Designing a nanobody against an ABC transporter permease from Bacillaceae

A single leucine on a loop of the target draws in side chains from the CDR1, CDR3 and framework of our starting nanobody. That target is an ABC transporter permease from Bacillaceae, possibly just one domain of it. All the structures and binding effects we will discuss come from computation, and none has been measured in a laboratory.

Here is the target: MGIRFLGLTTGPFRVPSKVSGDPVGTNPDIVLVEVMNPTHTDLEAEFFADFGTEPGSPLTHVFPSGVITFPADSLITLAVPVTFVPGQVVRVSMTGDVRRNGTLLEVEVIGIRSSDDMNEPTMFFRHHDLFPTNNITRPTLGGASSNGQWKFISK

Here is the starting nanobody: EVQLVESGGGLVRAGGSLRLSCAASLRSFSISIIEMGWFRQDPGKEREFVAAIDWSGGSTSYPDSVKGRFTISKDNARNAVYLQMNNLKPEDTAVYYCAVLTYDSARGLGRTYWGQGTQVTVSS

Computed backbone of the complex, before any changes:
Amino acid sequence: MGIRFLGLTTGPFRVPSKVSGDPVGTNPDIVLVEVMNPTHTDLEAEFFADFGTEPGSPLTHVFPSGVITFPADSLITLAVPVTFVPGQVVRVSMTGDVRRNGTLLEVEVIGIRSSDDMNEPTMFFRHHDLFPTNNITRPTLGGASSNGQWKFISK
Amino acid sequence: EVQLVESGGGLVRAGGSLRLSCAASLRSFSISIIEMGWFRQDPGKEREFVAAIDWSGGSTSYPDSVKGRFTISKDNARNAVYLQMNNLKPEDTAVYYCAVLTYDSARGLGRTYWGQGTQVTVSS
Repeated sequence: MGIRFLGLTTGPFRVPSKVSGDPVGTNPDIVLVEVMNPTHTDLEAEFFADFGTEPGSPLTHVFPSGVITFPADSLITLAVPVTFVPGQVVRVSMTGDVRRNGTLLEVEVIGIRSSDDMNEPTMFFRHHDLFPTNNITRPTLGGASSNGQWKFISK
Repeated sequence: EVQLVESGGGLVRAGGSLRLSCAASLRSFSISIIEMGWFRQDPGKEREFVAAIDWSGGSTSYPDSVKGRFTISKDNARNAVYLQMNNLKPEDTAVYYCAVLTYDSARGLGRTYWGQGTQVTVSS
């Protein structure tokens, strides 16, 4: 079955039908990964996402970010290249220079509504919320280049 | 951390055969091969997938354009992969690149490495 990749994960979380406190139909639709490198050394990591829509169906595996270099003393924000819809159950995972205790890269994962960048509190994971996993799936060489690329959110 | 050396390219008449070889040199004990394969590219175009072989199980994959004509094989002891190309056609003319997908257990990172490429030219 191939080599399992070790890393950290949010575990599964559900996309709600609205941002908390707002009307139904105003759901969060973007998942961001915010990465701070507070060290004096350039560090590297790779990010993964997968999601399920229907119980009993196979997960959809988003094409991974590839290995990203995080310069010393920097902040980089990435967006999962999927517009999510209510009811999807999402998992964000990461490998590389991410330790459970946060001694290298420090990571948070947040869900936002793309129209006004409003945060969704039930889709919020600080580094301490991340836990170890050895079940990170990487696509094969012959796999189709499927989704869009993970987008760097700057400025 | 990983170097690839391709060989076996050249000029051949349509209908002929060539065998490409690629050997991977791993420079760390923490790096292992997950998959190896071949891609090809004409100038100014994107690389096209040609063949891949899973390193542990040995299952192979090919696009329809080469299926039945090309065969990928491996030698795990030598960290090498081979592409046997039969019944070559002028449209198979391209630079052929070896690729390896690796996993570094010390870093927890996967990477794809590419060879320098070897020219295959099929004359009509």

Numbering runs sequentially along each chain, without an antibody scheme. The leucine is the target's Leu141, met by the binder's Glu35, Phe39 and Leu101. Elsewhere, CDR3 reaches the target's Phe5, the acidic Glu44 and Asp97, and the backbone at Thr95 and Gly96. Each candidate makes one replacement in the best design so far and is compared with it.

We begin with Gly108→Trp in CDR3, where the glycine hydrogen bonds through its backbone to the target's Thr95 and Gly96. The candidate comes out ahead in the prediction. Tryptophan keeps those bonds and adds packing against the target's Leu6, Gly7 and Arg99, probably covering surface that glycine leaves bare. We carry Trp108 forward.

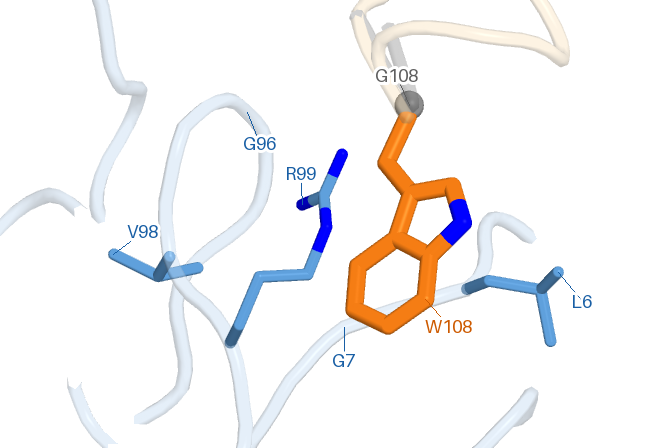
Gly108→Trp near the target's Leu6, Gly7, Gly96, Val98 and Arg99, with the old side chain in gray, the new one in orange and target residues in blue. These views use one predicted model apiece and draw its polar contacts as dashes; some don't hold up in repeat predictions, and the text doesn't count them.

Next is Thr112→Tyr, at a CDR3 position that only grazes the target's Arg138 and Leu141. Predicted affinity decreases. The tyrosine packs against Leu141, as the binder's Ala52 now does too, but the binder's Leu101 loses its contact there. The large ring may be rearranging an already occupied space.

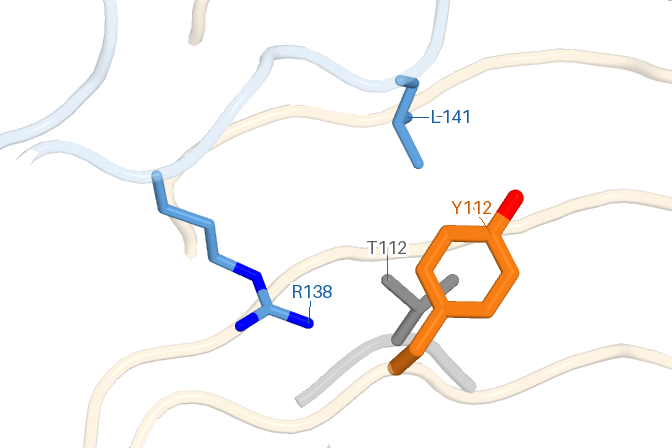
Thr112→Tyr beside the target's Arg138 and Leu141.

With Tyr103→Glu, we replace a CDR3 ring that rests on the target's Phe5. This candidate comes out behind in the prediction. Glutamate still reaches Phe5, but a charged carboxylate is probably a poor substitute for an aromatic face against that nonpolar side chain.

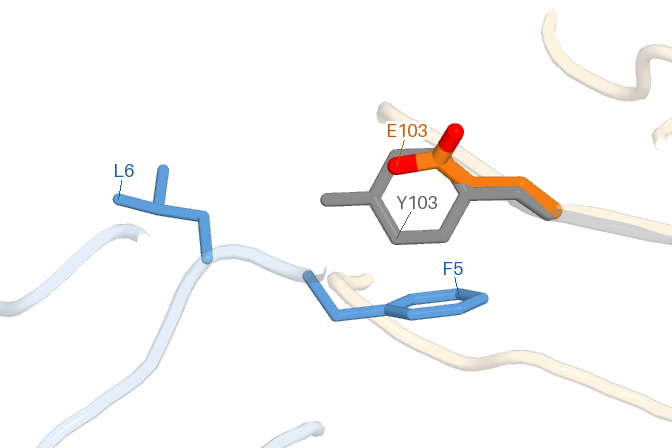
Tyr103→Glu with the target's Phe5 and Leu6.

Now take Ala99→Tyr, at the base of CDR3, where the small alanine touches the target's Leu141. The replacement is predicted to destabilize the complex. Tyrosine contacts Leu141 itself, while the binder's Glu35 and Leu101 both stop packing on it. The likely explanation is that the ring crowds out its neighbors.

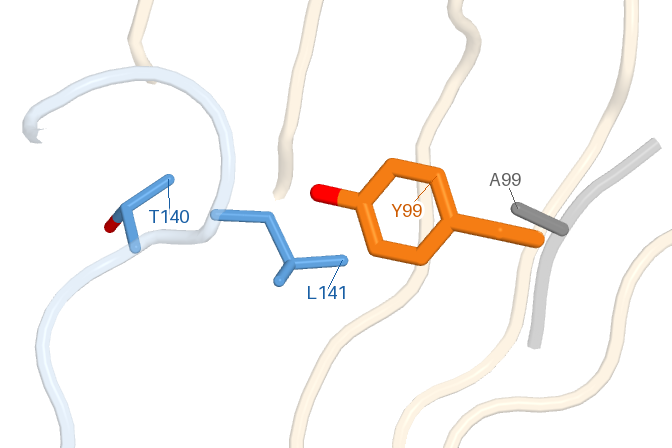
Ala99→Tyr next to the target's Thr140 and Leu141.

Tyr103→Thr takes us back to the ring lying against the target's Phe5. Here predicted affinity decreases sharply. Threonine retains a contact with Phe5, and the binder's Gly110 gains a backbone hydrogen bond to the target's Arg138. Presumably a short, branched side chain covers too little of the phenylalanine for that new bond to compensate.

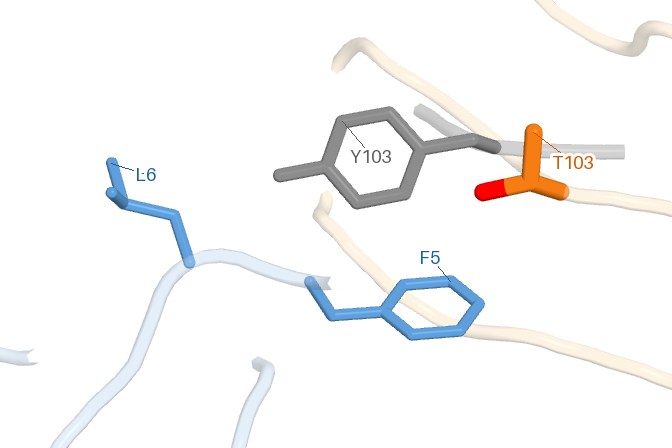
Tyr103→Thr alongside the target's Phe5 and Leu6.

Consider Arg107→Phe. This CDR3 arginine forms salt bridges with the target's Glu44 and Asp97. The candidate comes out far behind in the prediction. The bridges are gone, and the phenylalanine offers only a backbone hydrogen bond to the target's Gly96. We can infer that this acidic patch favors a positive partner, which a neutral ring cannot supply.

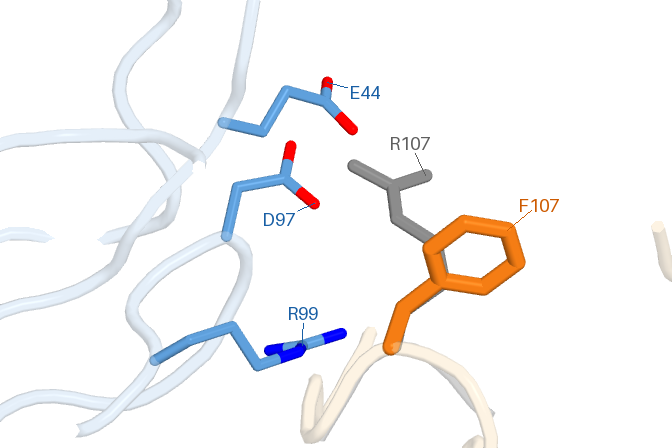
Arg107→Phe among the target's Glu44, Asp97 and Arg99.

In Trp108→Leu, the outgoing tryptophan lies against the target's Leu6, Gly7 and Arg99 and makes backbone hydrogen bonds to Thr95 and Gly96. Predicted affinity is essentially unchanged. Leucine preserves the bonds and the Leu6 contact while giving up Gly7 and Arg99. That suggests nonpolar packing on Leu6 supplies much of the benefit here. Trp108 stays in the design.

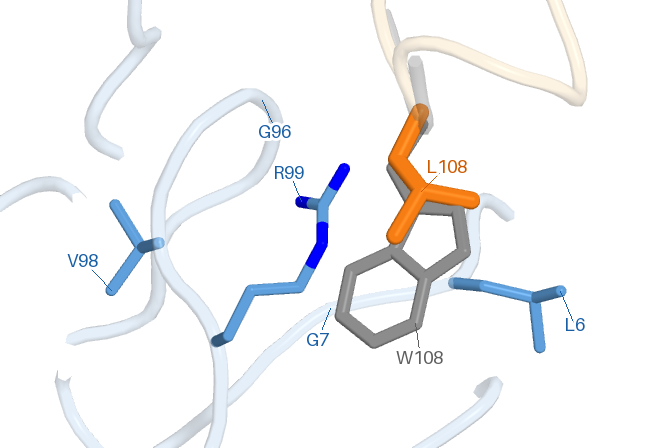
Trp108→Leu near the target's Leu6, Gly7, Gly96, Val98 and Arg99.

Thr112→Glu puts a negative charge where threonine lightly brushes the target's Arg138 and Leu141. The prediction places this candidate behind the best design so far. Yet the glutamate forms a salt bridge with Arg138 and packs on Leu141, so the contacts alone do not explain the result. One possibility is that stripping water from the carboxylate costs more than the bridge returns.

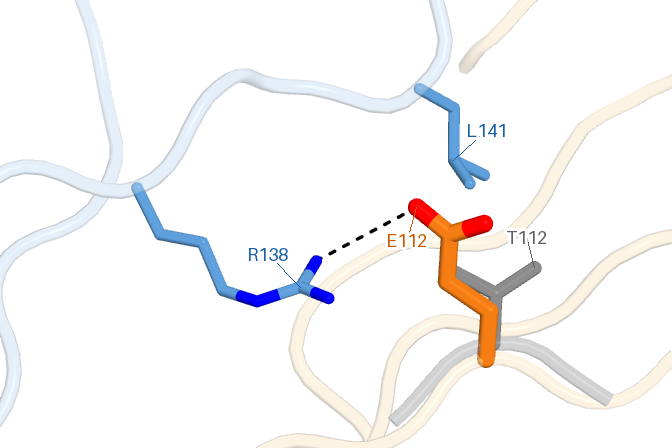
Thr112→Glu with the target's Arg138 and Leu141.

Tyr103→Phe removes just the hydroxyl from the ring that meets the target's Phe5. The two designs come out about level in the prediction. Phenylalanine packs against both Phe5 and Leu6 of the target, so the ring appears to matter more than its hydroxyl. We keep the tyrosine.

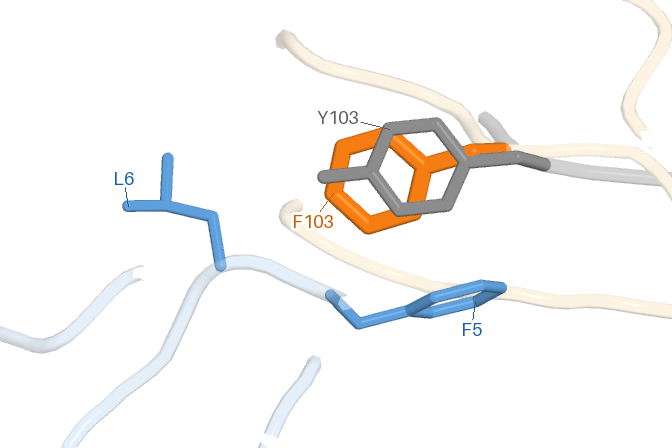
Tyr103→Phe beside the target's Phe5 and Leu6.

Then comes Trp108→Pro, at the residue whose side chain covers the target's Leu6, Gly7 and Arg99 and whose backbone bonds to Thr95 and Gly96. It is predicted to destabilize the complex severely. No reliable bound arrangement emerges, so we cannot describe new contacts. Proline lacks an amide hydrogen and restricts the backbone, which plausibly disrupts the pairing that glycine, tryptophan and leucine all allow.

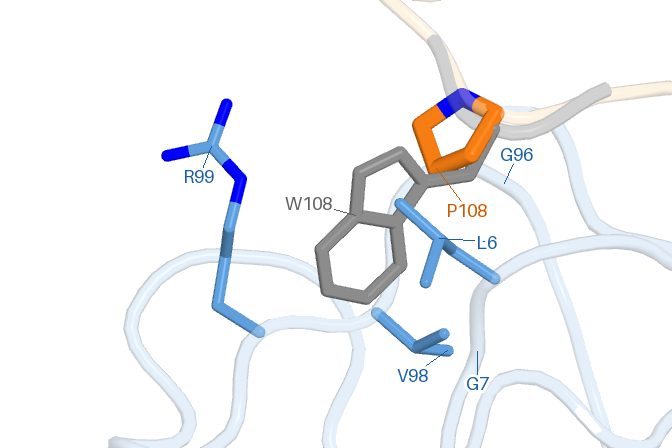
Trp108→Pro with the target's Leu6, Gly7, Gly96, Val98 and Arg99.

Further along CDR3 we have Gly110→Gln, where glycine makes only glancing contact with the target's Phe5, Glu46, Val67 and Arg138. Predicted affinity decreases. Glutamine packs on Phe5 and Arg138 and hydrogen bonds to the latter, so the loss is not obvious from its contacts. A long polar side chain may be costly to fit into this space.

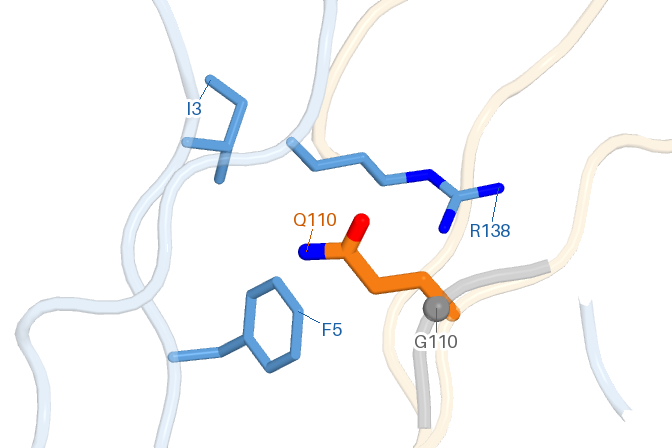
Gly110→Gln among the target's Ile3, Phe5 and Arg138.

Tyr103→Met exchanges the ring on the target's Phe5 for a flexible, nonpolar chain. In the prediction, it comes out behind. Methionine still packs on Phe5, and new backbone hydrogen bonds link the binder's Arg107 to the target's Gly96 and the binder's Gly110 to the target's Arg138. Taken with glutamate, threonine and phenylalanine, this suggests that a flat aromatic surface matters here, beyond simple hydrophobicity.

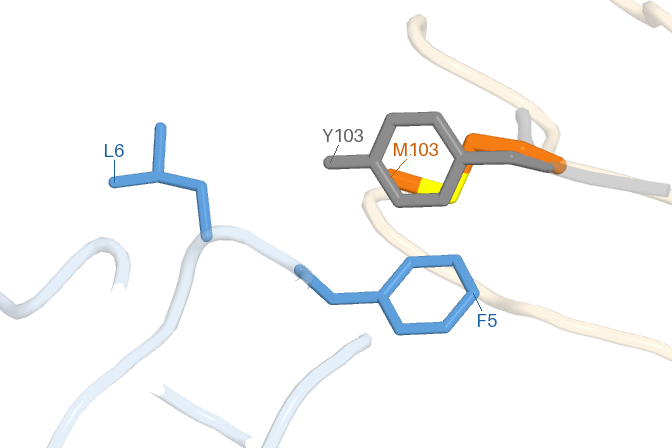
Tyr103→Met next to the target's Phe5 and Leu6.

We turn to Leu101→Ser, at a CDR3 leucine packed against the target's Arg138 and Leu141. This replacement is predicted to stabilize the complex. Serine hardly reaches either residue, so added contact does not account for the gain. Perhaps the smaller side chain relieves crowding around Leu141 or lets the loop settle more comfortably. Ser101 joins Trp108 in the best design so far.

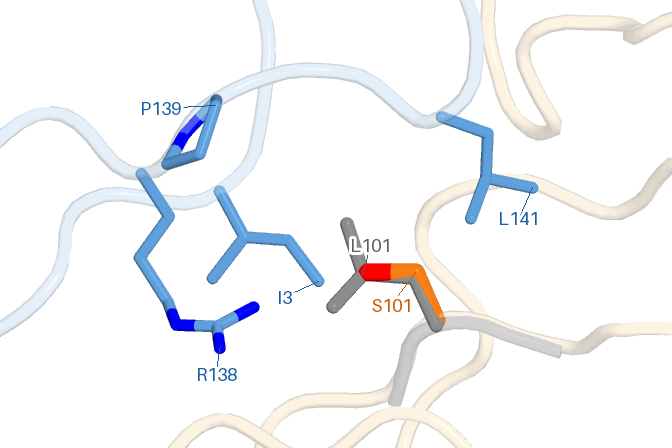
Leu101→Ser near the target's Ile3, Arg138, Pro139 and Leu141.

With Thr112→Val, we again replace the threonine that skims the target's Arg138 and Leu141. Predicted affinity stays about the same. Valine, close to threonine in size and shape, packs on Leu141. Since the longer tyrosine and glutamate also reach that leucine yet fall behind in the prediction, compactness seems to count for more than the contact. Thr112 remains.

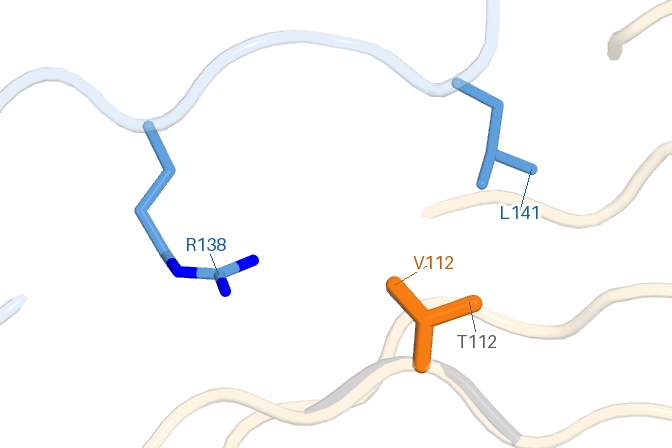
Thr112→Val alongside the target's Arg138 and Leu141.

Gly110→Ala adds a methyl group to the glycine that sits loosely by the target's Phe5, Glu46, Val67 and Arg138. Predicted affinity increases. Alanine packs against Arg138, and it may fill a small gap and steady the loop without the bulk of glutamine, although glutamine was tested before Ser101 was in place. We carry Ala110 forward with Ser101 and Trp108.

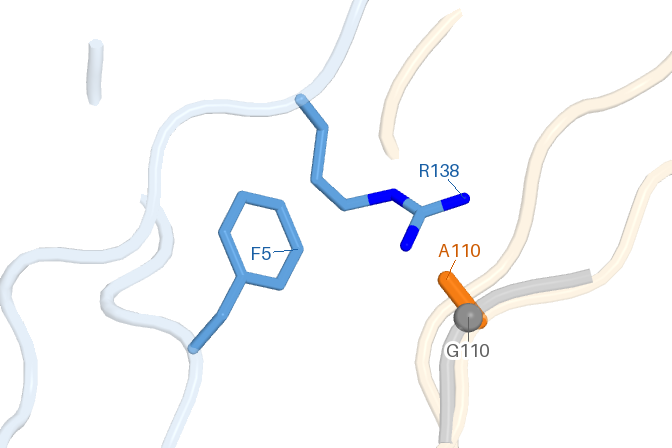
Gly110→Ala with the target's Phe5 and Arg138.

Over in CDR2, Ser56→Arg changes a residue in faint contact with the target's Met1 and Gly2. The prediction shows no appreciable difference. Arginine merely brushes Gly2 and finds no charged partner, probably because this position lies at the rim of the interface. We keep the serine.

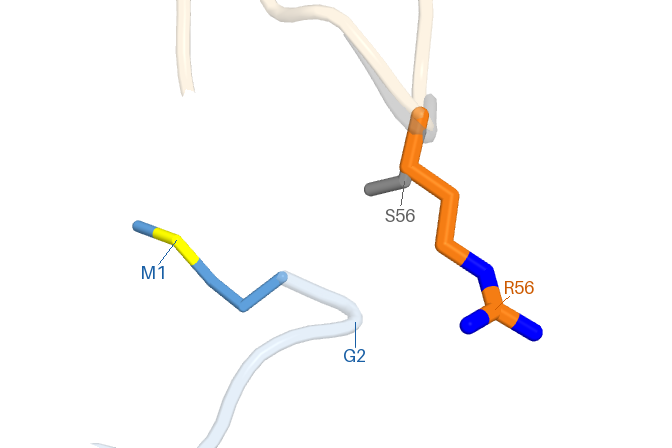
Ser56→Arg beside the target's Met1 and Gly2.

The best design overall is therefore Leu101→Ser/Gly108→Trp/Gly110→Ala, with all its replacements in CDR3. It comes out far ahead of the starting nanobody in the prediction, and its interface is modelled with confidence.

Here is its sequence: EVQLVESGGGLVRAGGSLRLSCAASLRSFSISIIEMGWFRQDPGKEREFVAAIDWSGGSTSYPDSVKGRFTISKDNARNAVYLQMNNLKPEDTAVYYCAVSTYDSARWLARTYWGQGTQVTVSS

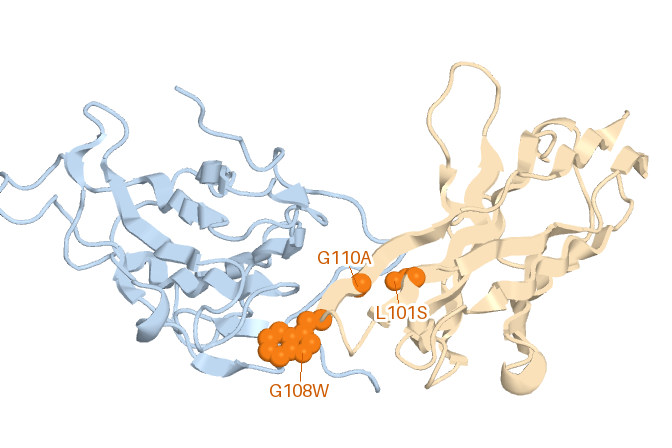
The whole final complex, with the target in pale blue, the binder in pale orange and the side chains that differ from the start as orange spheres.

So what does this target want from a binder? The predictions favor an aromatic ring, tyrosine or phenylalanine, at binder position 103 against the target's Phe5. They favor keeping Arg107 opposite the target's Glu44 and Asp97. At binder position 108 they favor a sizable nonpolar side chain, tryptophan or leucine, that reaches the target's Leu6 while leaving the backbone free to bond with Thr95 and Gly96. In the final model, the binder's Leu109 also packs on the target's Ala45, Val67 and Gly96, and the binder's Arg111 pairs with the target's Glu44, though neither binder position is varied here.

Around the target's Leu141 and Arg138, the predictions favor small side chains on the binder: alanine at 99, serine at 101, alanine at 110, and threonine or valine at 112. These probably leave room for the binder's Glu35, Phe39, Phe49 and Ala52 to gather around the leucine. The predictions argue against bulky or long side chains at 99, 110 and 112, and against losing the ring at 103, removing the charge at 107 or placing proline at 108. On this surface, an extra hydrogen bond or salt bridge does not by itself raise predicted affinity; the side chain apparently has to suit the space as well.